A phenylalanine, flanked by a second phenylalanine and an aspartate, sits in a loop of the target, an AraC family transcriptional regulator.

Target sequence: MNKETCASSQKDPAKQTGQLKPWQIQRAKQLMLDNLDAHISVAAIAQACALSRSHFTRQFKKSTLVSPKEWMREQRILRGKQLLQTSRLLVAEIALECGFFDQSHFSRTFVQTEGVTPRAWKQNSQSPAL

The starting design is a 67-residue minibinder with two helices: MTIAEFAIIFGTNWHDYKRTHLALIRRGGVEEAARLVAGMKRAVQRLMEELDRQNAEQEEREREQSQ

Predicted structure:
């Protein structure tokens, strides 16, 4: 039984809770993922869900426990980790691919999230077990 | 300074900024590209500060002339 997931049709239809519908949540997340290396505004995401910016932000937090901006920052770091593991791109190039202004911006955010630099993290994650 | 402010001042959107920075890395290496981009950022910051100063002076002249 999933308490955290808003599954459509599992809620009483006569009861309006103010939560995002499943299609709104998925559309918002997909827009953010498709635009991580761009600066899509929260207002534009809300408009795609037929909601005001403030209403979308509040309901997104209820569903995901973080603001849309925090969620996007986390996804940029996850994409950075994926690129560090799977590509031959330089760290400076990965920063730009993830939507960070430069390597310094990426590295600061990465350290705040992971506790180590991107280069150290890549080295530890890609060391062969051999 | 934000990416939106940078783009407005130089007519550059994020996509153009990203492509230019990547091209600089690939042409002259990470350190050279970082130096050039930092120089561009400082130049934009000085321009923004100068525009703010000019706006404040214009507002002051308008207040003085309304006395």
């Amino acid at each position: 039984m999933n308490k955290e997931t808003c599954a459509s049709s599992q809620k009483d239809p006569a009861k309006q809770t103010g939560q995002l519908k499943p299609w709104q949540i998925q559309r918002a997340k997909q827009l953010m993922l498709d635009n991580l290396d761009a600066h899509i505004s929260v207002a534009a995401i809300a408009q795609a869900c037929a909601l005001s910016r403030s209403h979308f932000t509040r309901q997104f937090k209820k569903s995901t426990l973080v603001s849309p901006k925090e969620w996007m920052r986390e996804q940029r770091i996850l994409r950075g980790k994926q690129l560090l593991q799977t590509s031959r791109l330089l760290v400076a190039e990965i920063a730009l691919e993830c939507g960070f202004f430069d390597q310094s911006h990426f590295s600061r955010t990465f350290v705040q999230t992971e506790g180590v630099t991107p280069r150290a993290w890549k080295q530890n994650s890609q060391s062969p077990a051999l | 300074m934000t990416i939106a402010e940078f783009a407005i001042i130089f007519g550059t959107n994020w996509h153009d900024y990203k492509r230019t920075h990547l091209a600089l890395i690939r042409r002259g290496g990470v350190e050279e590209a970082a130096r050039l981009v930092a120089g561009m950022k400082r130049a934009v910051q000085r321009l923004m500060e100068e525009l703010d100063r000019q706006n404040a002076e214009q507002e002051e002249r308008e207040r003085e002339q309304s006395q």

Nothing here is measured in a lab: every structure and outcome is a computed prediction. Each variant is made from, and compared with, the best design so far. Target residues are marked as such, and all others belong to the binder. The starting design has no reliable placement on the target, so what its residues touch is unknown.

What does K18Y/H21K do, putting an aromatic ring in place of a lysine and a lysine in place of a histidine in helix 1?

Result: Predicted binding is reduced. The variant has no reliable placement either, so contacts cannot explain the drop.

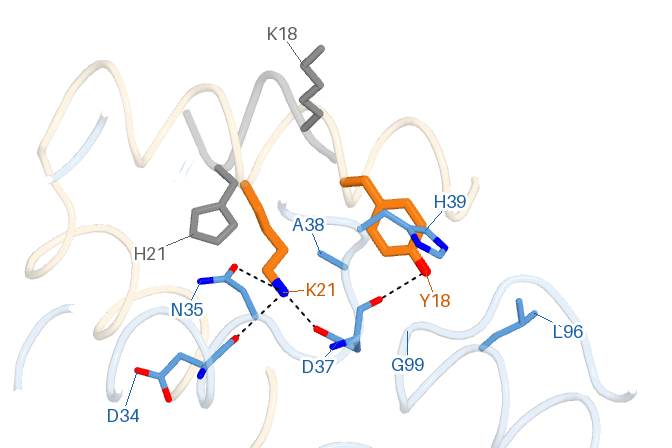
K18Y/H21K is shown near target D37, H39 and L96, with old side chains in gray, new ones in orange and target residues in blue. Dashes in these pictures mark polar contacts in a single prediction; the text follows the consensus of the predictions, so the two can differ.

How does L22S/I25V/K41G fare, with smaller side chains in both helices?

Result: It reduces predicted binding, and the binder's position stays uncertain. Lost hydrophobic surface or a helix-weakening glycine could be responsible.

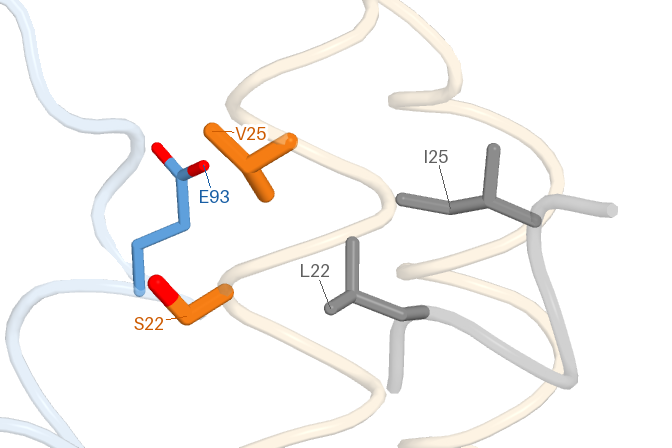
I25V and L22S are shown with target E93.

What follows from R26N/K41Y, which removes a positive charge from each helix?

Result: Predicted binding falls. With no trustworthy model of the complex, neither mutation can be singled out.

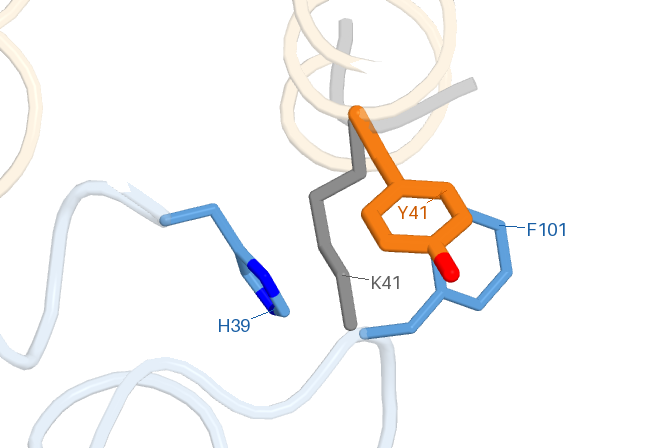
K41Y is shown with target H39 and F101.

What is the effect of I3Y/W14S/V30I, which adds a ring early in helix 1, removes one further along and slightly enlarges a side chain in helix 2?

Result: The variant has reduced predicted binding and no settled position. Losing the large tryptophan may matter, but that mutation is not tested alone.

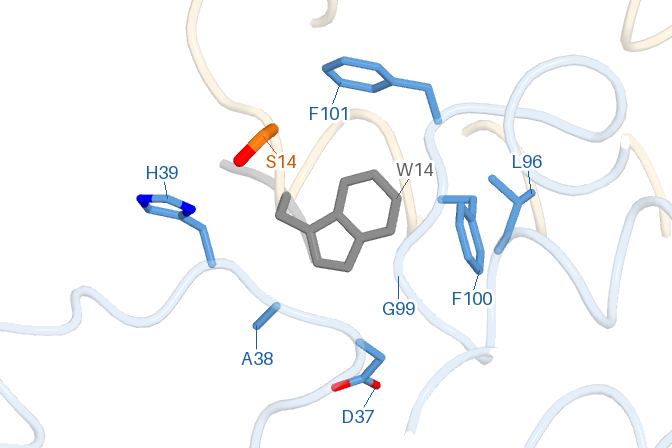
W14S is shown with target D37, H39, F100 and F101.

How does the design respond to L22F/K41E, an aromatic swap in helix 1 with a charge reversal in helix 2?

Result: Its predicted binding is reduced. No dependable contacts emerge to suggest why.

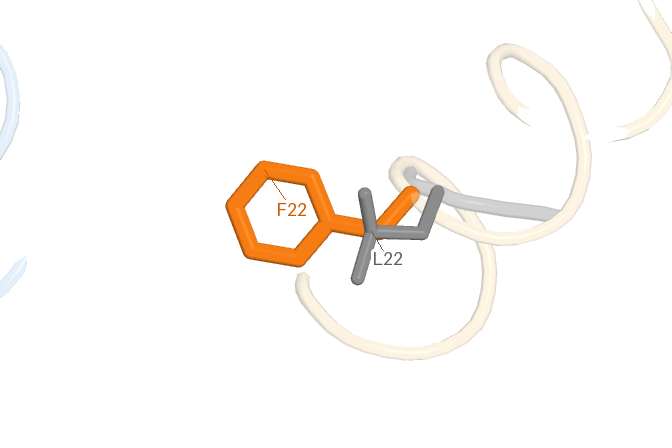
L22F is shown with no target residue close enough to draw.

What happens with Y17A/H21Y/V30S, which shifts a tyrosine one turn along helix 1 and makes position 30 in helix 2 polar?

Result: These mutations lower predicted binding. The placement remains unresolved, and so does the cause.

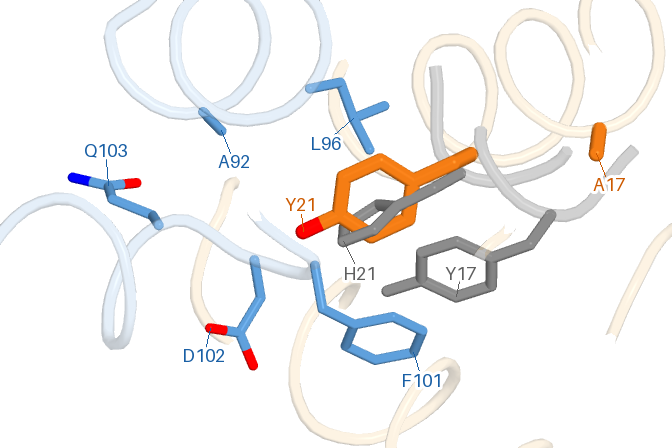
H21Y and Y17A are shown with target A92, L96 and F101.

Does I3K/V37L change anything by adding a charge to helix 1 and a longer aliphatic side chain to helix 2?

Result: Predicted binding is essentially unchanged. The binder still lacks a convincing position, and the mutations are not kept.

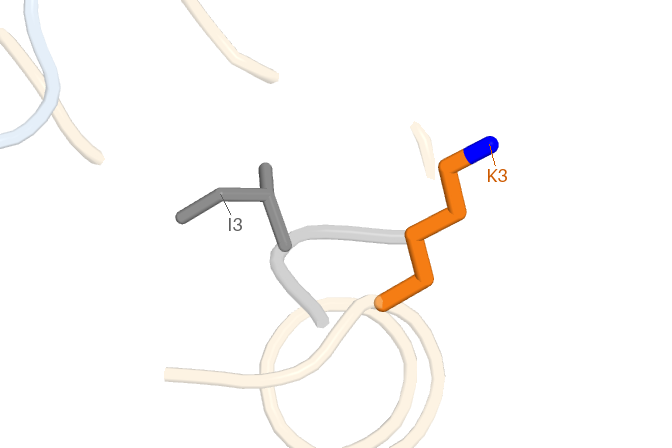
I3K is shown with no target residue close enough to draw.

What comes of W14F/H21R, which gives helix 1 a smaller aromatic side chain and a long, positively charged one?

Result: Predicted binding is reduced. There is no reliable interface to inspect, and either mutation could account for the loss.

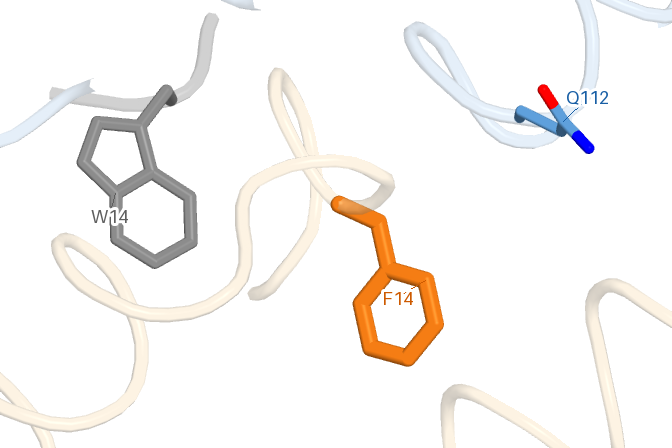
W14F is shown with target Q112.

How does Y17V/K18Y/H21I do, making the middle of helix 1 more hydrophobic?

Result: It reduces predicted binding and leaves the placement uncertain. Valine and isoleucine branch close to the backbone and may suit this helix poorly, though no contacts are available to explain the outcome.

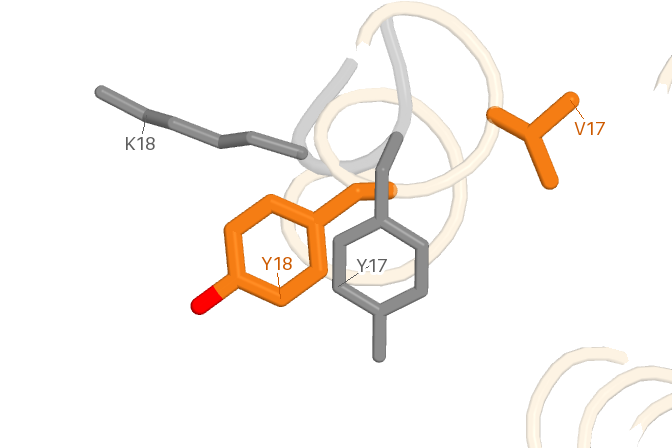
K18Y and Y17V are shown with no target residue close enough to draw.

What does F10R/W14F/N55D do, with an arginine and a smaller aromatic side chain in helix 1 and an acid in helix 2?

Result: Predicted binding is greatly improved, and this becomes the best design so far, with all three mutations carried forward. The binder now takes a well-defined position. R10 lies against target H39 and S41 and hydrogen-bonds to the backbone of that histidine. F14 nestles among target D37, H39, G99, F100 and F101, while D55 forms a salt bridge with target R53.

A phenyl ring plausibly suits the spot where these two target loops meet, with the new charged residues helping to orient the helices. W14F cannot take the credit alone, however, since it reduces predicted binding when paired with H21R.

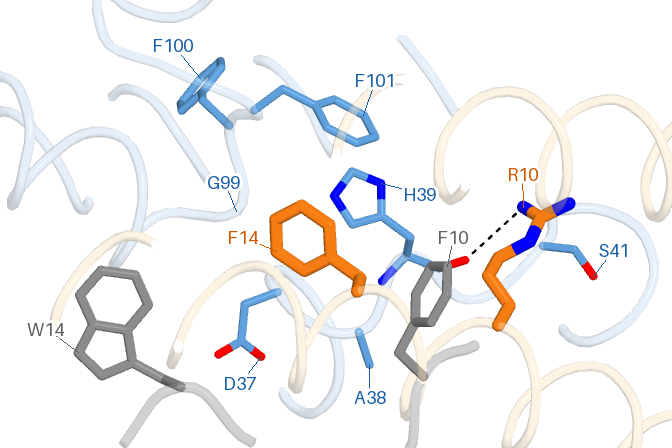
W14F and F10R are shown with target D37, H39, S41 and F101.

What is the effect of F14R/K18L/D52L? F14 sits between the target loops, K18 forms salt bridges with target D37 and E97 and rests on target L96, and D52 only grazes target K69.

Result: Predicted binding is sharply reduced, and the defined placement disappears. Losing the ring and the lysine's charge pairing seems a likelier cause than losing the marginal contact of D52.

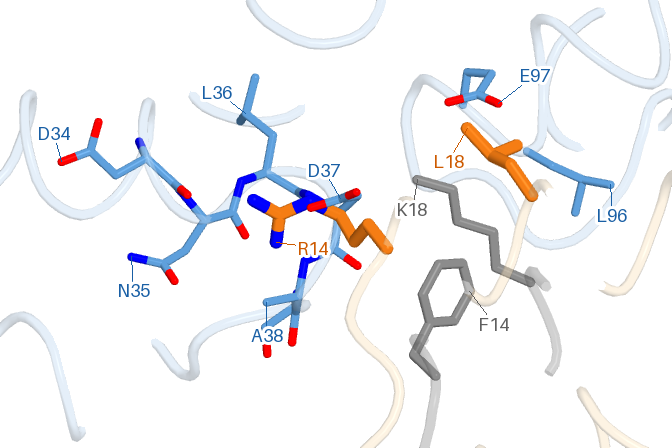
F14R and K18L are shown with target D37, H39, L96 and E97.

How does F14I/V30I fare? It exchanges the ring between the target loops for a branched hydrophobic side chain and enlarges V30, which touches target A92.

Result: The pair greatly reduces predicted binding, leaving no dependable position. Hydrophobicity alone may be insufficient at position 14, although crowding at position 30 is also possible.

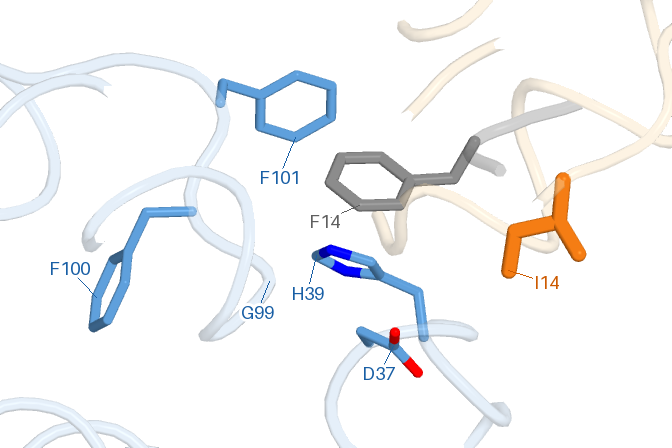
F14I is shown with target D37, H39, G99, F100 and F101.

What happens with D16I/R63E, where neither D16 in helix 1 nor R63 in helix 2 has a consistent contact with the target?

Result: Predicted binding is improved, and both mutations join the best design so far. I16 makes no lasting contact and E63 only brushes target S54, but H15 gains a hydrogen bond to the backbone of target D37. The mutated residues' own contacts do not explain the gain. One possibility is that replacing aspartate, a poor helix former, steadies the neighbouring H15.

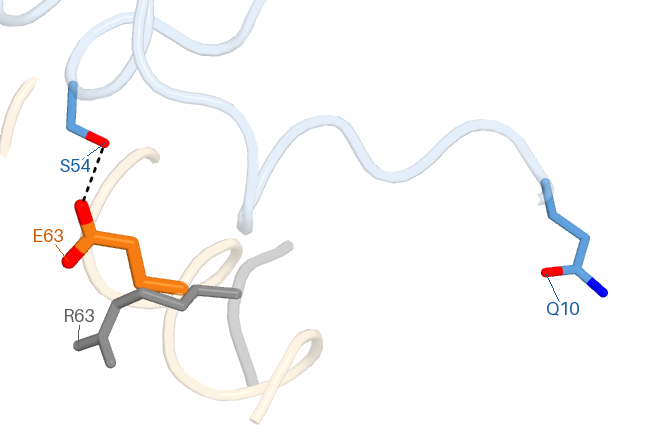
R63E is shown with target Q10 and S54.

What does L22A/I25W/V44F do by redistributing hydrophobic bulk? In helix 1, L22 lies against target E93 and L96, and I25 against target E93. In helix 2, V44 meets target F101.

Result: There is a large reduction in predicted binding, and the binder can no longer be placed reliably. Alanine may leave a gap over target L96, while the new rings may be too large for their positions.

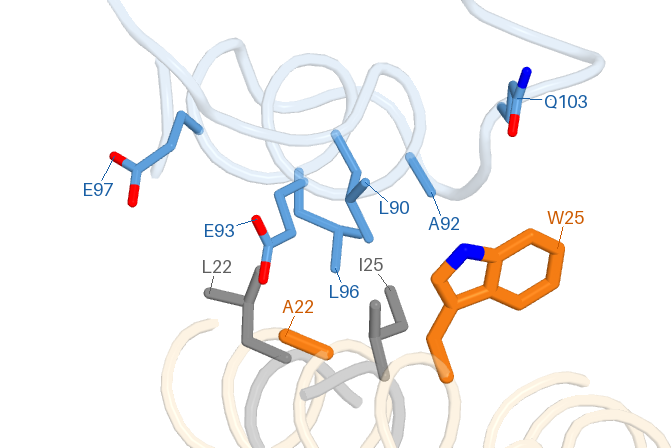
I25W and L22A are shown with target L90, E93 and L96.

How does the design respond to F14L/D55S? F14 contacts the loops bearing target H39 and F101, while D55 by now makes only glancing contact with target S41, A43 and R53.

Result: Predicted binding drops steeply, and the placement becomes uncertain. Arginine, isoleucine and leucine at position 14 each accompany a large loss, which suggests that the flat ring matters. Each comes with other mutations, so this remains an inference.

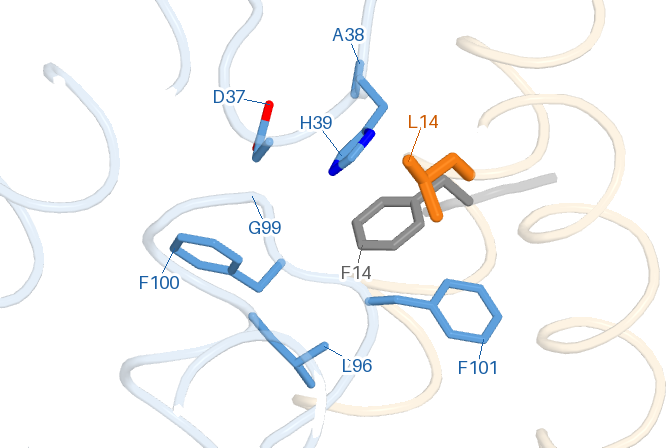
F14L is shown with target D37, H39, F100 and F101.

What follows from R10I/H21Y/M48T? In helix 1, R10 now rests on target S41 and H21 on target L96, while M48 in helix 2 touches target H39.

Result: The variant's predicted binding is greatly reduced, with no credible placement. The shorter, branched side chains at positions 10 and 48 may fail to reach the target loop, or tyrosine may fit poorly at position 21.

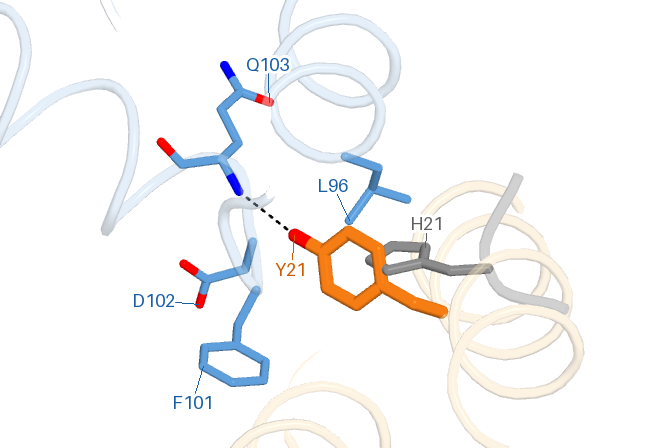
H21Y is shown with target L96, F101, D102 and Q103.

What comes of the larger side chains in I3Y/V44M/Q45F? I3 lies along a target helix at A43, A44 and Q47, and the binder's V44 and Q45 both touch target F101.

Result: Predicted binding is strongly reduced. Y3 keeps only the contact with target A43. M44 and F45 still touch target F101, but K41 no longer lies against that ring, and H15 loses its hydrogen bond to target D37. The added bulk probably shifts the binder enough to disturb contacts elsewhere.

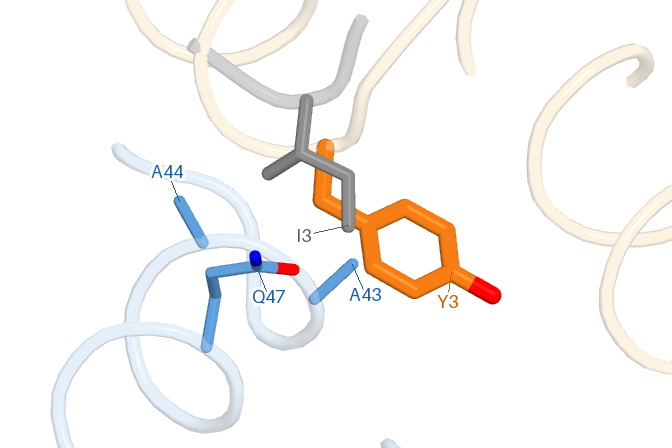
I3Y is shown with target A43, A44 and Q47.

The best design overall is the starting design with F10R/W14F/D16I/N55D/R63E. Its predicted binding is greatly improved over the start, and its interface is modelled with confidence.

Final sequence: MTIAEFAIIRGTNFHIYKRTHLALIRRGGVEEAARLVAGMKRAVQRLMEELDRQDAEQEEREEEQSQ

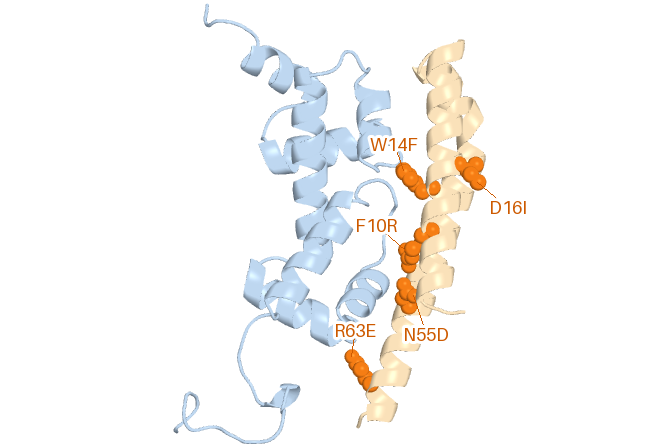
The final complex is shown with the target in pale blue, the binder in pale orange and side chains that differ from the start as orange spheres.

The predictions favor a binder that fits closely around the target loops bearing H39 and F101. At the centre they favor phenylalanine at position 14, touching both loops. Y17, K41, V44 and Q45 gather around target F101, while the long, flexible R10 and M48 reach target S41 and H39, respectively. Side chains able to hydrogen-bond suit positions 15 and 17, where H15 meets the backbone of target D37 and Y17 that of target F101.

Around this centre, the modelled interface matches target acids with positive charges: K18 with target D37 and E97, R26 with target E93, and K41 with target D102. Y17, H21 and L22 cover target L96. Moderately sized aliphatic side chains fill the edges, with I3 on target A43, A44 and Q47, I25 on target E93, and V30 on target A92. Further along helix 2, E59 lies against target R53 and S54 and hydrogen-bonds to the serine's backbone.

The predictions argue against non-aromatic replacements for F14, removing the charge of K18, shortening R10, L22 or M48, and adding bulk at positions 3, 21, 25, 44 or 45. Because every variant combines mutations, these cautions apply most firmly to the combinations tried.